Client: The target is peptidyl-tRNA hydrolase from Candidatus Marsarchaeota, possibly one domain of it.
Target sequence: MDTDYKQVIVVRKDLKLGCGKIAAQVAHASLGSYLECLKLKPEWVTRWKEKGWKKVVTRVLSESEIPPLIEQSKKLNVPFFIVYDAGLTQIPPNTLTCVGFGPAPSDIIDKITGHLKLL
Starting binder, the first template: MNIYDILEKMSIEELEEEFSGFLKDFQDFPDDDDDTDGIADAIRKVDRYIIKMFKEALEKRKKK

In silico complex, binder last:
């Protein structure tokens, strides 16, 4: 009986960042969430590594879609990491760009991000 | 809180353990056939950025 595990990164596509900047922000979110999860849910990290490091990248089209995800993640005890940008272009400093969730069991993390479209 | 603050709180032993574990499971994909769309290529490079961040953190700790 195999439980599937994944990490889900949520990107703000409305910011229209270039592909290279998206990759850097996703990397920060992935590593930050991984390290938070290593502290709080090390068994999930171990299982995720055994299952092949699955990462799913999704998107939202508004900052307002992020707080409900965070609240649901807190409710379900899924570690997360919020990435802020330093204002690379015309974006104000400390702009939220993406959030990493998990890794976590897929059935749990889908309750947080399963409705989101892929990037 | 930013990722570099988290890495700085880790001991060198913790950094080495996690980096070593990450490298064991890392699959490096060739980037020469990833030109179908720019976003897919960028996502495939995420693990390379993570390796770079670990290497930078370890390098800072080994400069004494």
């Amino acid at each position: 009986m195999d439980t599937d595990y994944k990490q889900v990164i949520v990107v703000r596509k409305d910011l229209k960042l270039g592909c290279g900047k998206i990759a850097a922000q996703v990397a920060h979110a992935s590593l930050g969430s991984y390290l938070e999860c290593l502290k709080l849910k090390p068994e999930w990290v171990t299982r995720w590594k055994e299952k092949g490091w699955k990462k799913v990248v999704t998107r939202v089209l508004s900052e307002s879609e992020i707080p409900p995800l965070i609240e649901q993640s807190k409710k379900l005890n899924v570690p997360f990491f919020i990435v802020y940008d330093a204002g690379l272009t015309q974006i104000p400093p400390n702009t939220l760009t993406c959030v990493g969730f998990g890794p976590a069991p897929s059935d749990i993390i889908d309750k947080i991000t399963g409705h989101l479209k892929l990037l | 809180m930013n990722i570099y603050d988290i890495l700085e709180k880790m001991s060198i032993e913790e950094l080495e353990e996690e980096f070593s574990g990450f490298l064991k499971d890392f699959q490096d994909f060739p980037d020469d056939d990833d030109d179908t769309d720019g976003i897919a290529d960028a996502i495939r490079k995420v693990d390379r950025y993570i390796i770079k961040m670990f290497k930078e953190a370890l390098e800072k700790r080994k400069k004494k």

Consultant: Everything said here about binding, better or worse, comes from computed structures and their modelled interfaces, not from a laboratory measurement.

Client: The first variant carries p.Asp47Lys, in the binder's third helix. How does it fare?

Consultant: It is predicted to be harmful, so the template stays as it is. In the template, the binder's Asp47 forms a salt bridge with the target's Lys55. Lysine reverses the charge, so the likely reason is that attraction becomes repulsion between two positive side chains. The variant's own interface isn't modelled reliably enough to read new contacts.

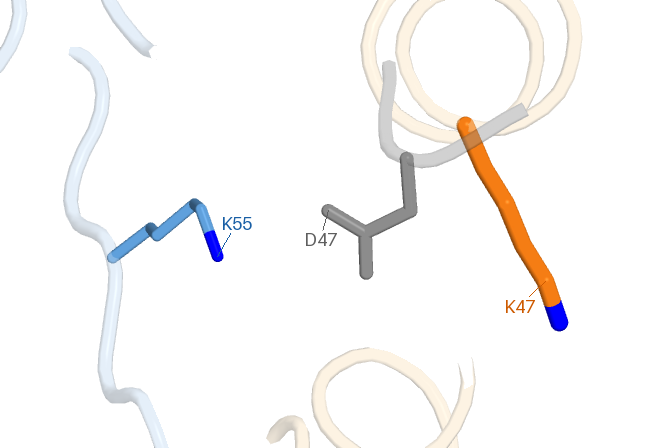
Close-up of p.Asp47Lys, with the old side chain in gray, the new one in orange and the target's Lys55 in blue. Here and below, any dashes link polar atoms that lie close in one sampled model; only those that persist from model to model count as bonds in the text.

Client: Next, three mutations together: p.Leu7Pro in helix 1, and p.Tyr49Phe and p.Phe54Leu in helix 3. What happens?

Consultant: The variant ranks worse by prediction, and the template is unchanged. Before the change, Leu7 packs against the target's Leu35, Tyr49 lies against Ala23 and Ala27, and Phe54 touches Leu31. No dependable contacts can be read afterwards. Proline tends to disrupt helices, which may contribute, but the three changes can't be separated here.

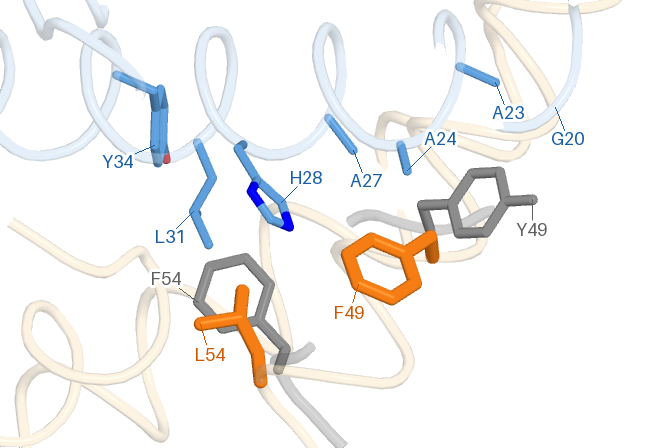
Close-up of p.Tyr49Phe and p.Phe54Leu, with target residues including Ala23, Ala27 and Leu31.

Client: What if position 54 alone changes, as p.Phe54Gly?

Consultant: That mutation is predicted to be deleterious, and the template keeps its phenylalanine. Phe54, in helix 3, packs on the target's Leu31. Glycine has no side chain to offer that leucine, so lost hydrophobic contact is a reasonable inference. The new interface itself is too uncertain to describe.

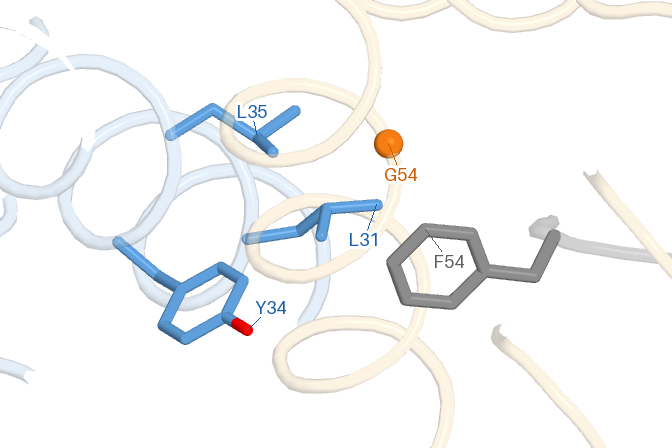
Close-up of p.Phe54Gly, laid onto the earlier design's pose, with the target's Leu31, Tyr34 and Leu35.

Client: And p.Ile39Val, at the start of the binder's third helix?

Consultant: Neutral, according to the predictions: it ranks about level with the template, which is kept. Ile39 packs on the target's Leu119. Valine is slightly smaller but still hydrophobic, which probably explains why little changes, though the variant's contacts can't be resolved with confidence.

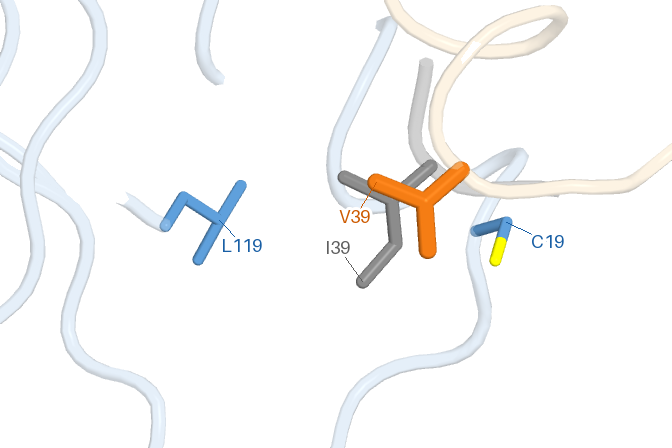
Close-up of p.Ile39Val, with the target's Cys19 and Leu119.

Client: Position 7 comes up again, this time alone, as p.Leu7Val. Does it help or hurt?

Consultant: It hurts, in the computed ranking, and Leu7 remains in the template. That leucine reaches the target's Leu35 from helix 1. Valine is also hydrophobic but shorter, so it may fill the space less well. The model gives no trustworthy view of what valine touches.

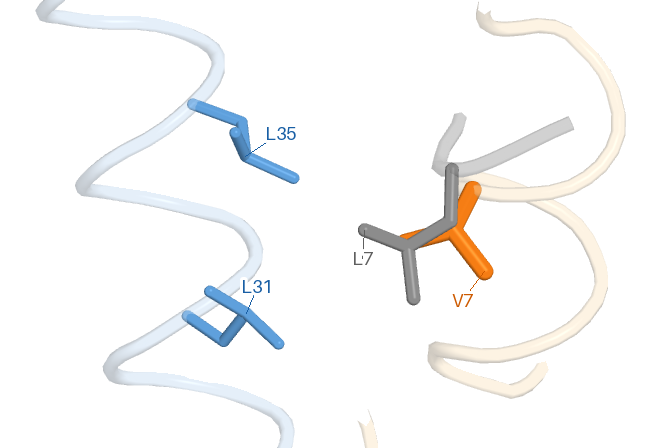
Close-up of p.Leu7Val, with the target's Leu31 and Leu35.

Client: Now helix 2, with p.Phe22Ser. What is the effect?

Consultant: This variant is expected to bind less well than the template, which therefore carries on unaltered. Phe22 packs on the target's Trp53, one aromatic ring against another. Serine is small and polar, and probably can't replace that hydrophobic surface. Its actual contacts remain unclear.

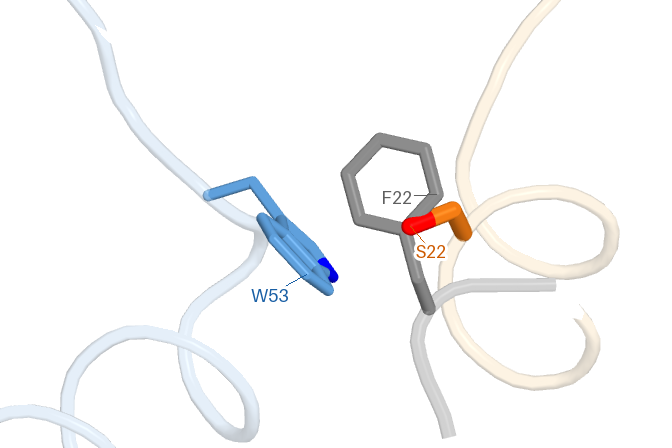
Close-up of p.Phe22Ser, with the target's Trp53.

Client: Back at position 47, p.Asp47Glu keeps the negative charge. Is that enough?

Consultant: Not by these predictions: the mutation is rated harmful, and the template retains Asp47. The original aspartate pairs with the target's Lys55. Glutamate has the same charge on a longer side chain, so length as well as charge seems to matter here. Whether the salt bridge survives can't be told from so uncertain a model.

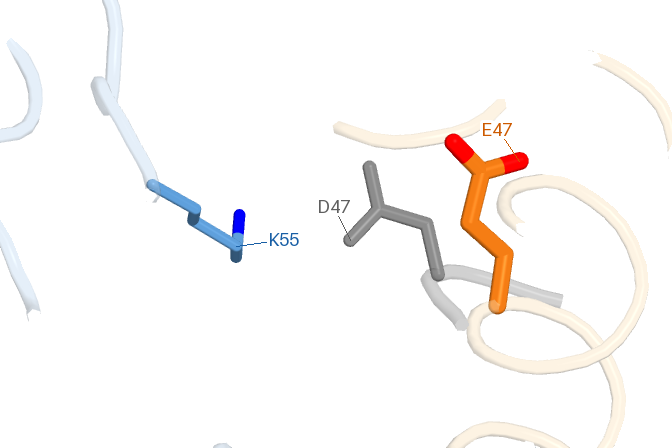
Close-up of p.Asp47Glu, with the target's Lys55.

Client: How about p.Leu7Pro without the two mutations that accompanied it earlier?

Consultant: It still ranks worse than the template in the predictions, so the leucine stays. Leu7 packs on the target's Leu35, and no reliable contact can be assigned to the proline. Proline's poor fit within a helix is a plausible cause. This shows that p.Leu7Pro is damaging by itself, but says nothing about whether p.Tyr49Phe or p.Phe54Leu also did harm in the triple variant.

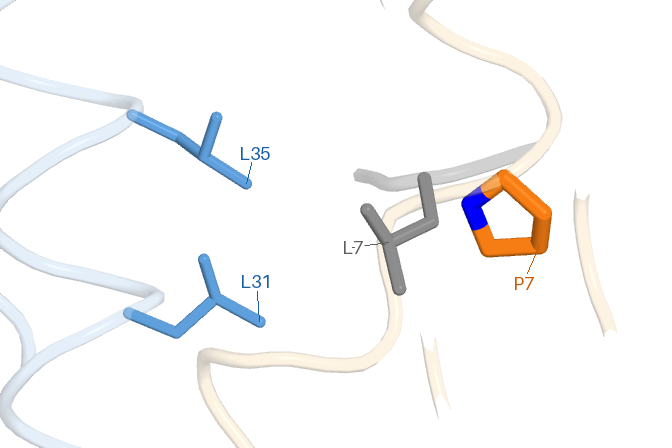
Close-up of p.Leu7Pro, laid onto the earlier design's pose, with the target's Leu31 and Leu35.

Client: In helix 3, p.Val46Leu makes a hydrophobic residue slightly larger. What is its outcome?

Consultant: Predicted to be deleterious, so Val46 is retained. The valine sits against the target's Val26 and Ala27. Leucine preserves the hydrophobic character but adds bulk, and the likely problem is limited room beside those residues. The modelled interface is too doubtful to confirm it.

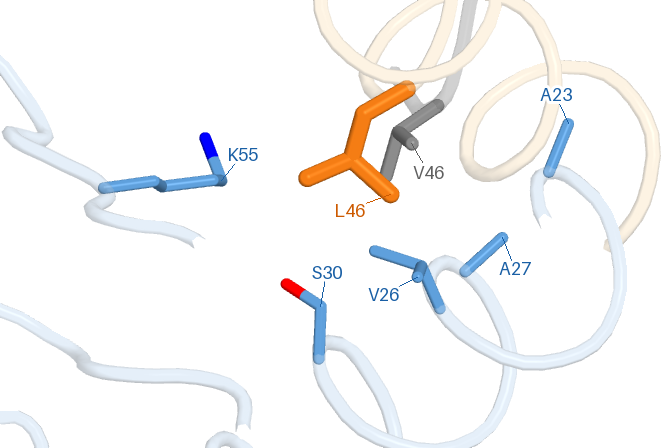
Close-up of p.Val46Leu, with target residues including Val26, Ala27 and Lys55.

Client: Position 7 can also go larger, with p.Leu7Phe. Where does that land?

Consultant: Level with the template, or close to it: the mutation is predicted to be harmless, but it isn't adopted. The leucine's partner is the target's Leu35. Phenylalanine is also large and hydrophobic, which may be why it is tolerated where valine isn't. Its exact contacts are unresolved.

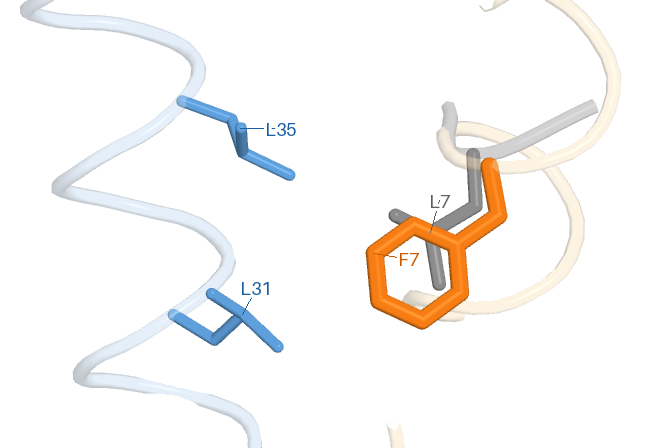
Close-up of p.Leu7Phe, with the target's Leu31 and Leu35.

Client: The next variant has p.Lys9Glu, late in the binder's first helix. What does this charge change do?

Consultant: It is predicted to be beneficial, and Glu9 enters the template. Neither the lysine nor the glutamate holds a steady contact with the target, so the contacts don't explain the gain. The swap does turn a positive charge negative, but any link between that and the improvement is a guess.

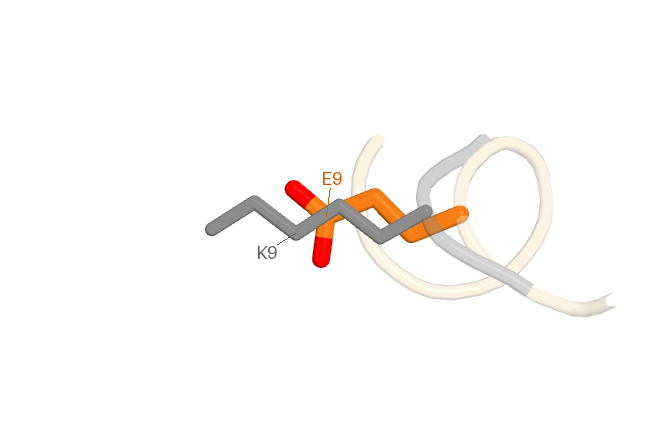
Close-up of p.Lys9Glu, with no target residue close enough to be drawn.

Client: On that new template come three mutations at once: p.Asp25Asn in helix 2, and p.Ile39Glu and p.Tyr49Ile in helix 3. Better or worse?

Consultant: Better, in the predictions, and all three are carried forward. Asn25 still packs on the target's Trp53 but lacks the hydrogen bond Asp25 made to it. Glu39 keeps contact with Leu119, adds Ile22 and forms a salt bridge with the target's Lys13. Ile49 still packs on Ala23 and Ala27, while Tyr49's contact with Ala24 disappears. Elsewhere, the binder's Tyr4 gains a hydrogen bond to His28 and its Phe22 reaches Leu31, but Ile6 loses Leu35. The new charge pairing may help, though the gain belongs to the trio and can't be assigned to one member.

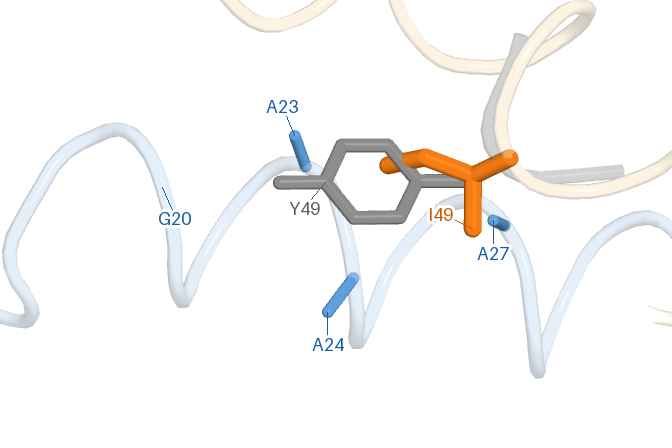
Close-up of p.Tyr49Ile, with the target's Gly20, Ala23, Ala24 and Ala27.

Client: With that template, what does p.Ile6Trp do in helix 1?

Consultant: It ranks far worse by prediction, and Ile6 stays. The isoleucine packs on the target's Phe81. Tryptophan is hydrophobic too, but much larger, so crowding is the probable difficulty. No dependable set of contacts is available for the tryptophan.

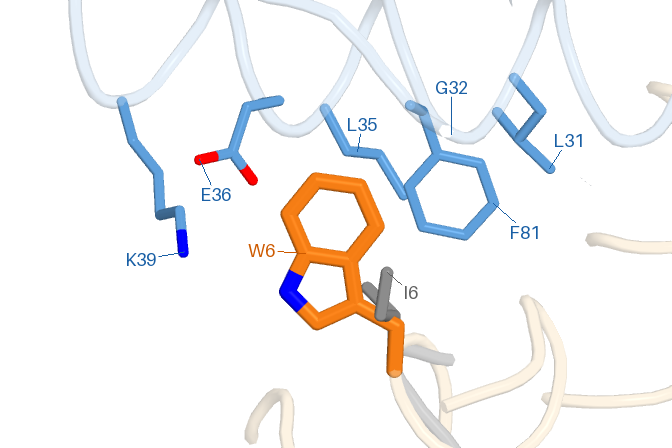
Close-up of p.Ile6Trp, with target residues including Leu31, Leu35 and Phe81.

Client: Another triple: p.Ile3His in helix 1, with p.Ala42Gly and p.Ile50Met in helix 3. How does it compare?

Consultant: The combination is predicted to be strongly harmful, so none of it is kept. In the template, Ile3 covers the target's His28, Leu31 and Phe81; Ala42 touches Cys19 and Ala23; and Ile50 packs on Ala27 and Leu31. Histidine is more polar than isoleucine and glycine lacks a side chain, so hydrophobic contact may be lost. The variant's interface is unreliable, and the blame can't be divided among the three.

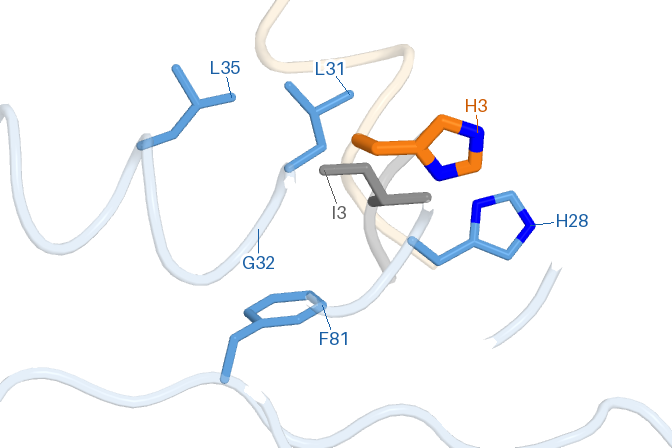
Close-up of p.Ile3His, with target residues including His28, Leu31 and Phe81.

Client: Then p.Glu18Val in helix 2 is combined with p.Ile49Val and p.Ile50Trp in helix 3. What is predicted?

Consultant: A large loss, leaving the template untouched. Glu18 gives up its hydrogen bond to the target's Tyr34 and its contact with Leu38; valine only packs on Tyr34. Val49 keeps both Ala23 and Ala27. Trp50 retains Ala27 but trades Leu31 for Ser30 and Lys55. The binder also shifts: Ile3 and Ile6 lose Phe81, and Tyr4 loses His28. New contacts appear too, including a salt bridge from the binder's Glu17 to Lys49. The bulky tryptophan may drive the shift, but the combined mutations leave that unproven.

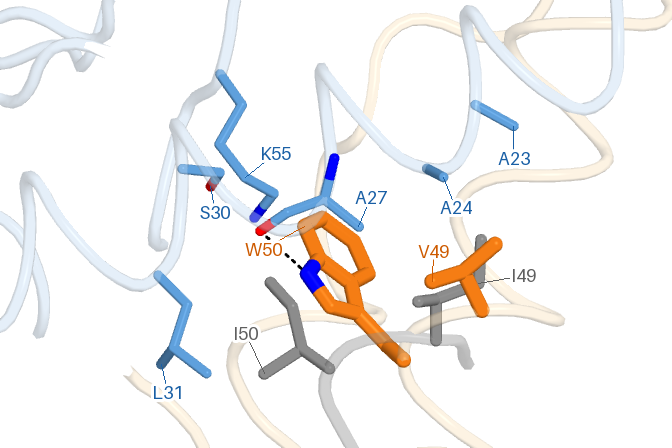
Close-up of p.Ile50Trp and p.Ile49Val, with target residues including Ala27, Ser30, Leu31 and Lys55.

Client: A further helix 3 triple joins p.Val46Trp, p.Ile49Ala and p.Ile50Glu. Where does it rank?

Consultant: Far worse than the template, according to the predictions, so all three original residues remain. Val46 packs on the target's Val26 and Ala27, Ile49 on Ala23 and Ala27, and Ile50 on Ala27 and Leu31. The variant puts a large ring, a small methyl group and a charge into this hydrophobic stretch. That mismatch plausibly contributes, but individual effects are hidden and the new contacts are uncertain.

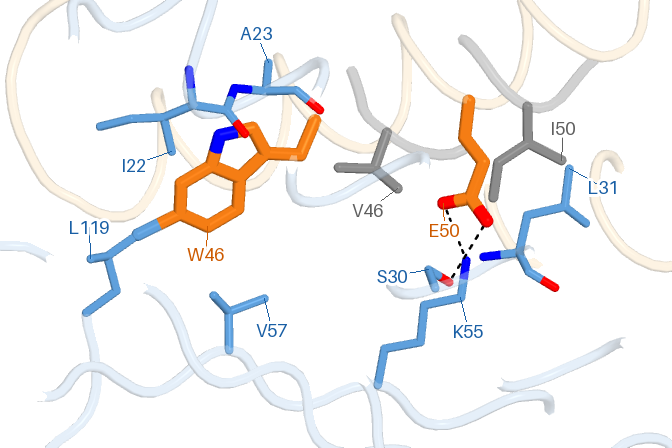
Close-up of p.Val46Trp and p.Ile50Glu, with target residues including Ala23, Leu31, Lys55 and Val57.

Client: Position 54 returns with p.Phe54Ile. What does isoleucine do there?

Consultant: It is predicted to be highly beneficial, and Ile54 joins the template. Both the old phenylalanine and the new isoleucine pack on the target's Leu31. Meanwhile, the binder's Lys45 gains contact with Ala23, and Met53 gains Ala27. A more compact hydrophobic side chain may suit this spot, but the modest changes in contact don't fully account for so large a gain.

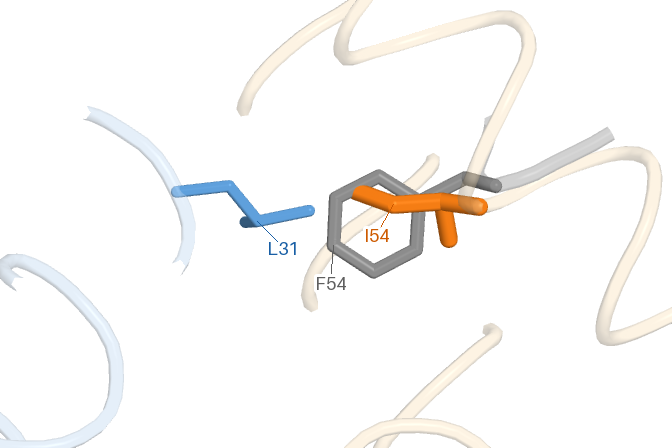
Close-up of p.Phe54Ile, with the target's Leu31.

Client: And p.Ile6Leu, on that latest template?

Consultant: The mutation is predicted to be very harmful, and Ile6 is kept. Leucine still packs on the target's Leu35 and Phe81, as isoleucine does. The binder's Leu7 gains Leu35 and its Glu9 gains a salt bridge with the target's Lys39, while Tyr4 loses His28 and Phe22 loses Leu31. Those losses may matter, but the contacts leave the size of the drop largely unexplained.

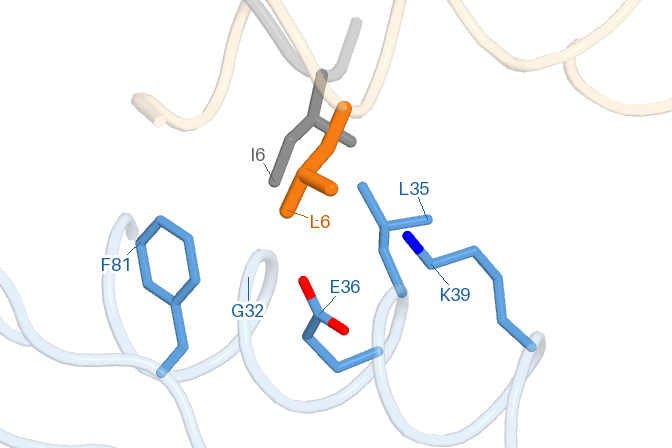
Close-up of p.Ile6Leu, with target residues including Leu35, Lys39 and Phe81.

Client: Which design ends up best, and what does this target want from a binder?

Consultant: The best is the template with p.Lys9Glu, p.Asp25Asn, p.Ile39Glu, p.Tyr49Ile and p.Phe54Ile, predicted to be far better than the starting design.
Final binder sequence: MNIYDILEEMSIEELEEEFSGFLKNFQDFPDDDDDTDGEADAIRKVDRIIIKMIKEALEKRKKK

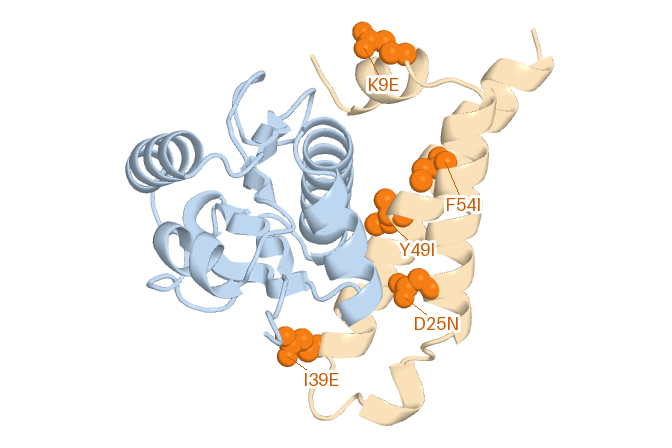
The whole final complex, with the target in pale blue, the binder in pale orange, and the side chains that differ from the start as orange spheres.

Consultant: The predictions favor a hydrophobic face on helices 1 and 3, set against the target's Ala23, Ala27, Leu31, Leu35 and Phe81. Position 6 favors isoleucine over both leucine and tryptophan. Position 7 needs a large hydrophobic side chain: leucine or phenylalanine, not valine or proline. Valine is preferred to leucine at 46, and isoleucine to phenylalanine or glycine at 54.

Isoleucines at 3, 49 and 50 belong to the best design, but their replacements are tested only in groups, so their separate value is unsettled. Charge matters at the edges. Asp47 faces the target's Lys55, and neither lysine nor the longer glutamate is a good substitute. Glu18 pairs with Lys49 in the final model, although its own contribution is never isolated. Phe22 supplies an aromatic surface for Trp53, where serine is disfavored.

Position 39 accepts valine, and glutamate there appears in a better-ranked trio. Glu9 helps without a contact to explain it. Overall, the predictions advise against proline at position 7, lost side chains at 54 and poorly matched bulk at 6, and suggest caution with combined changes along helix 3.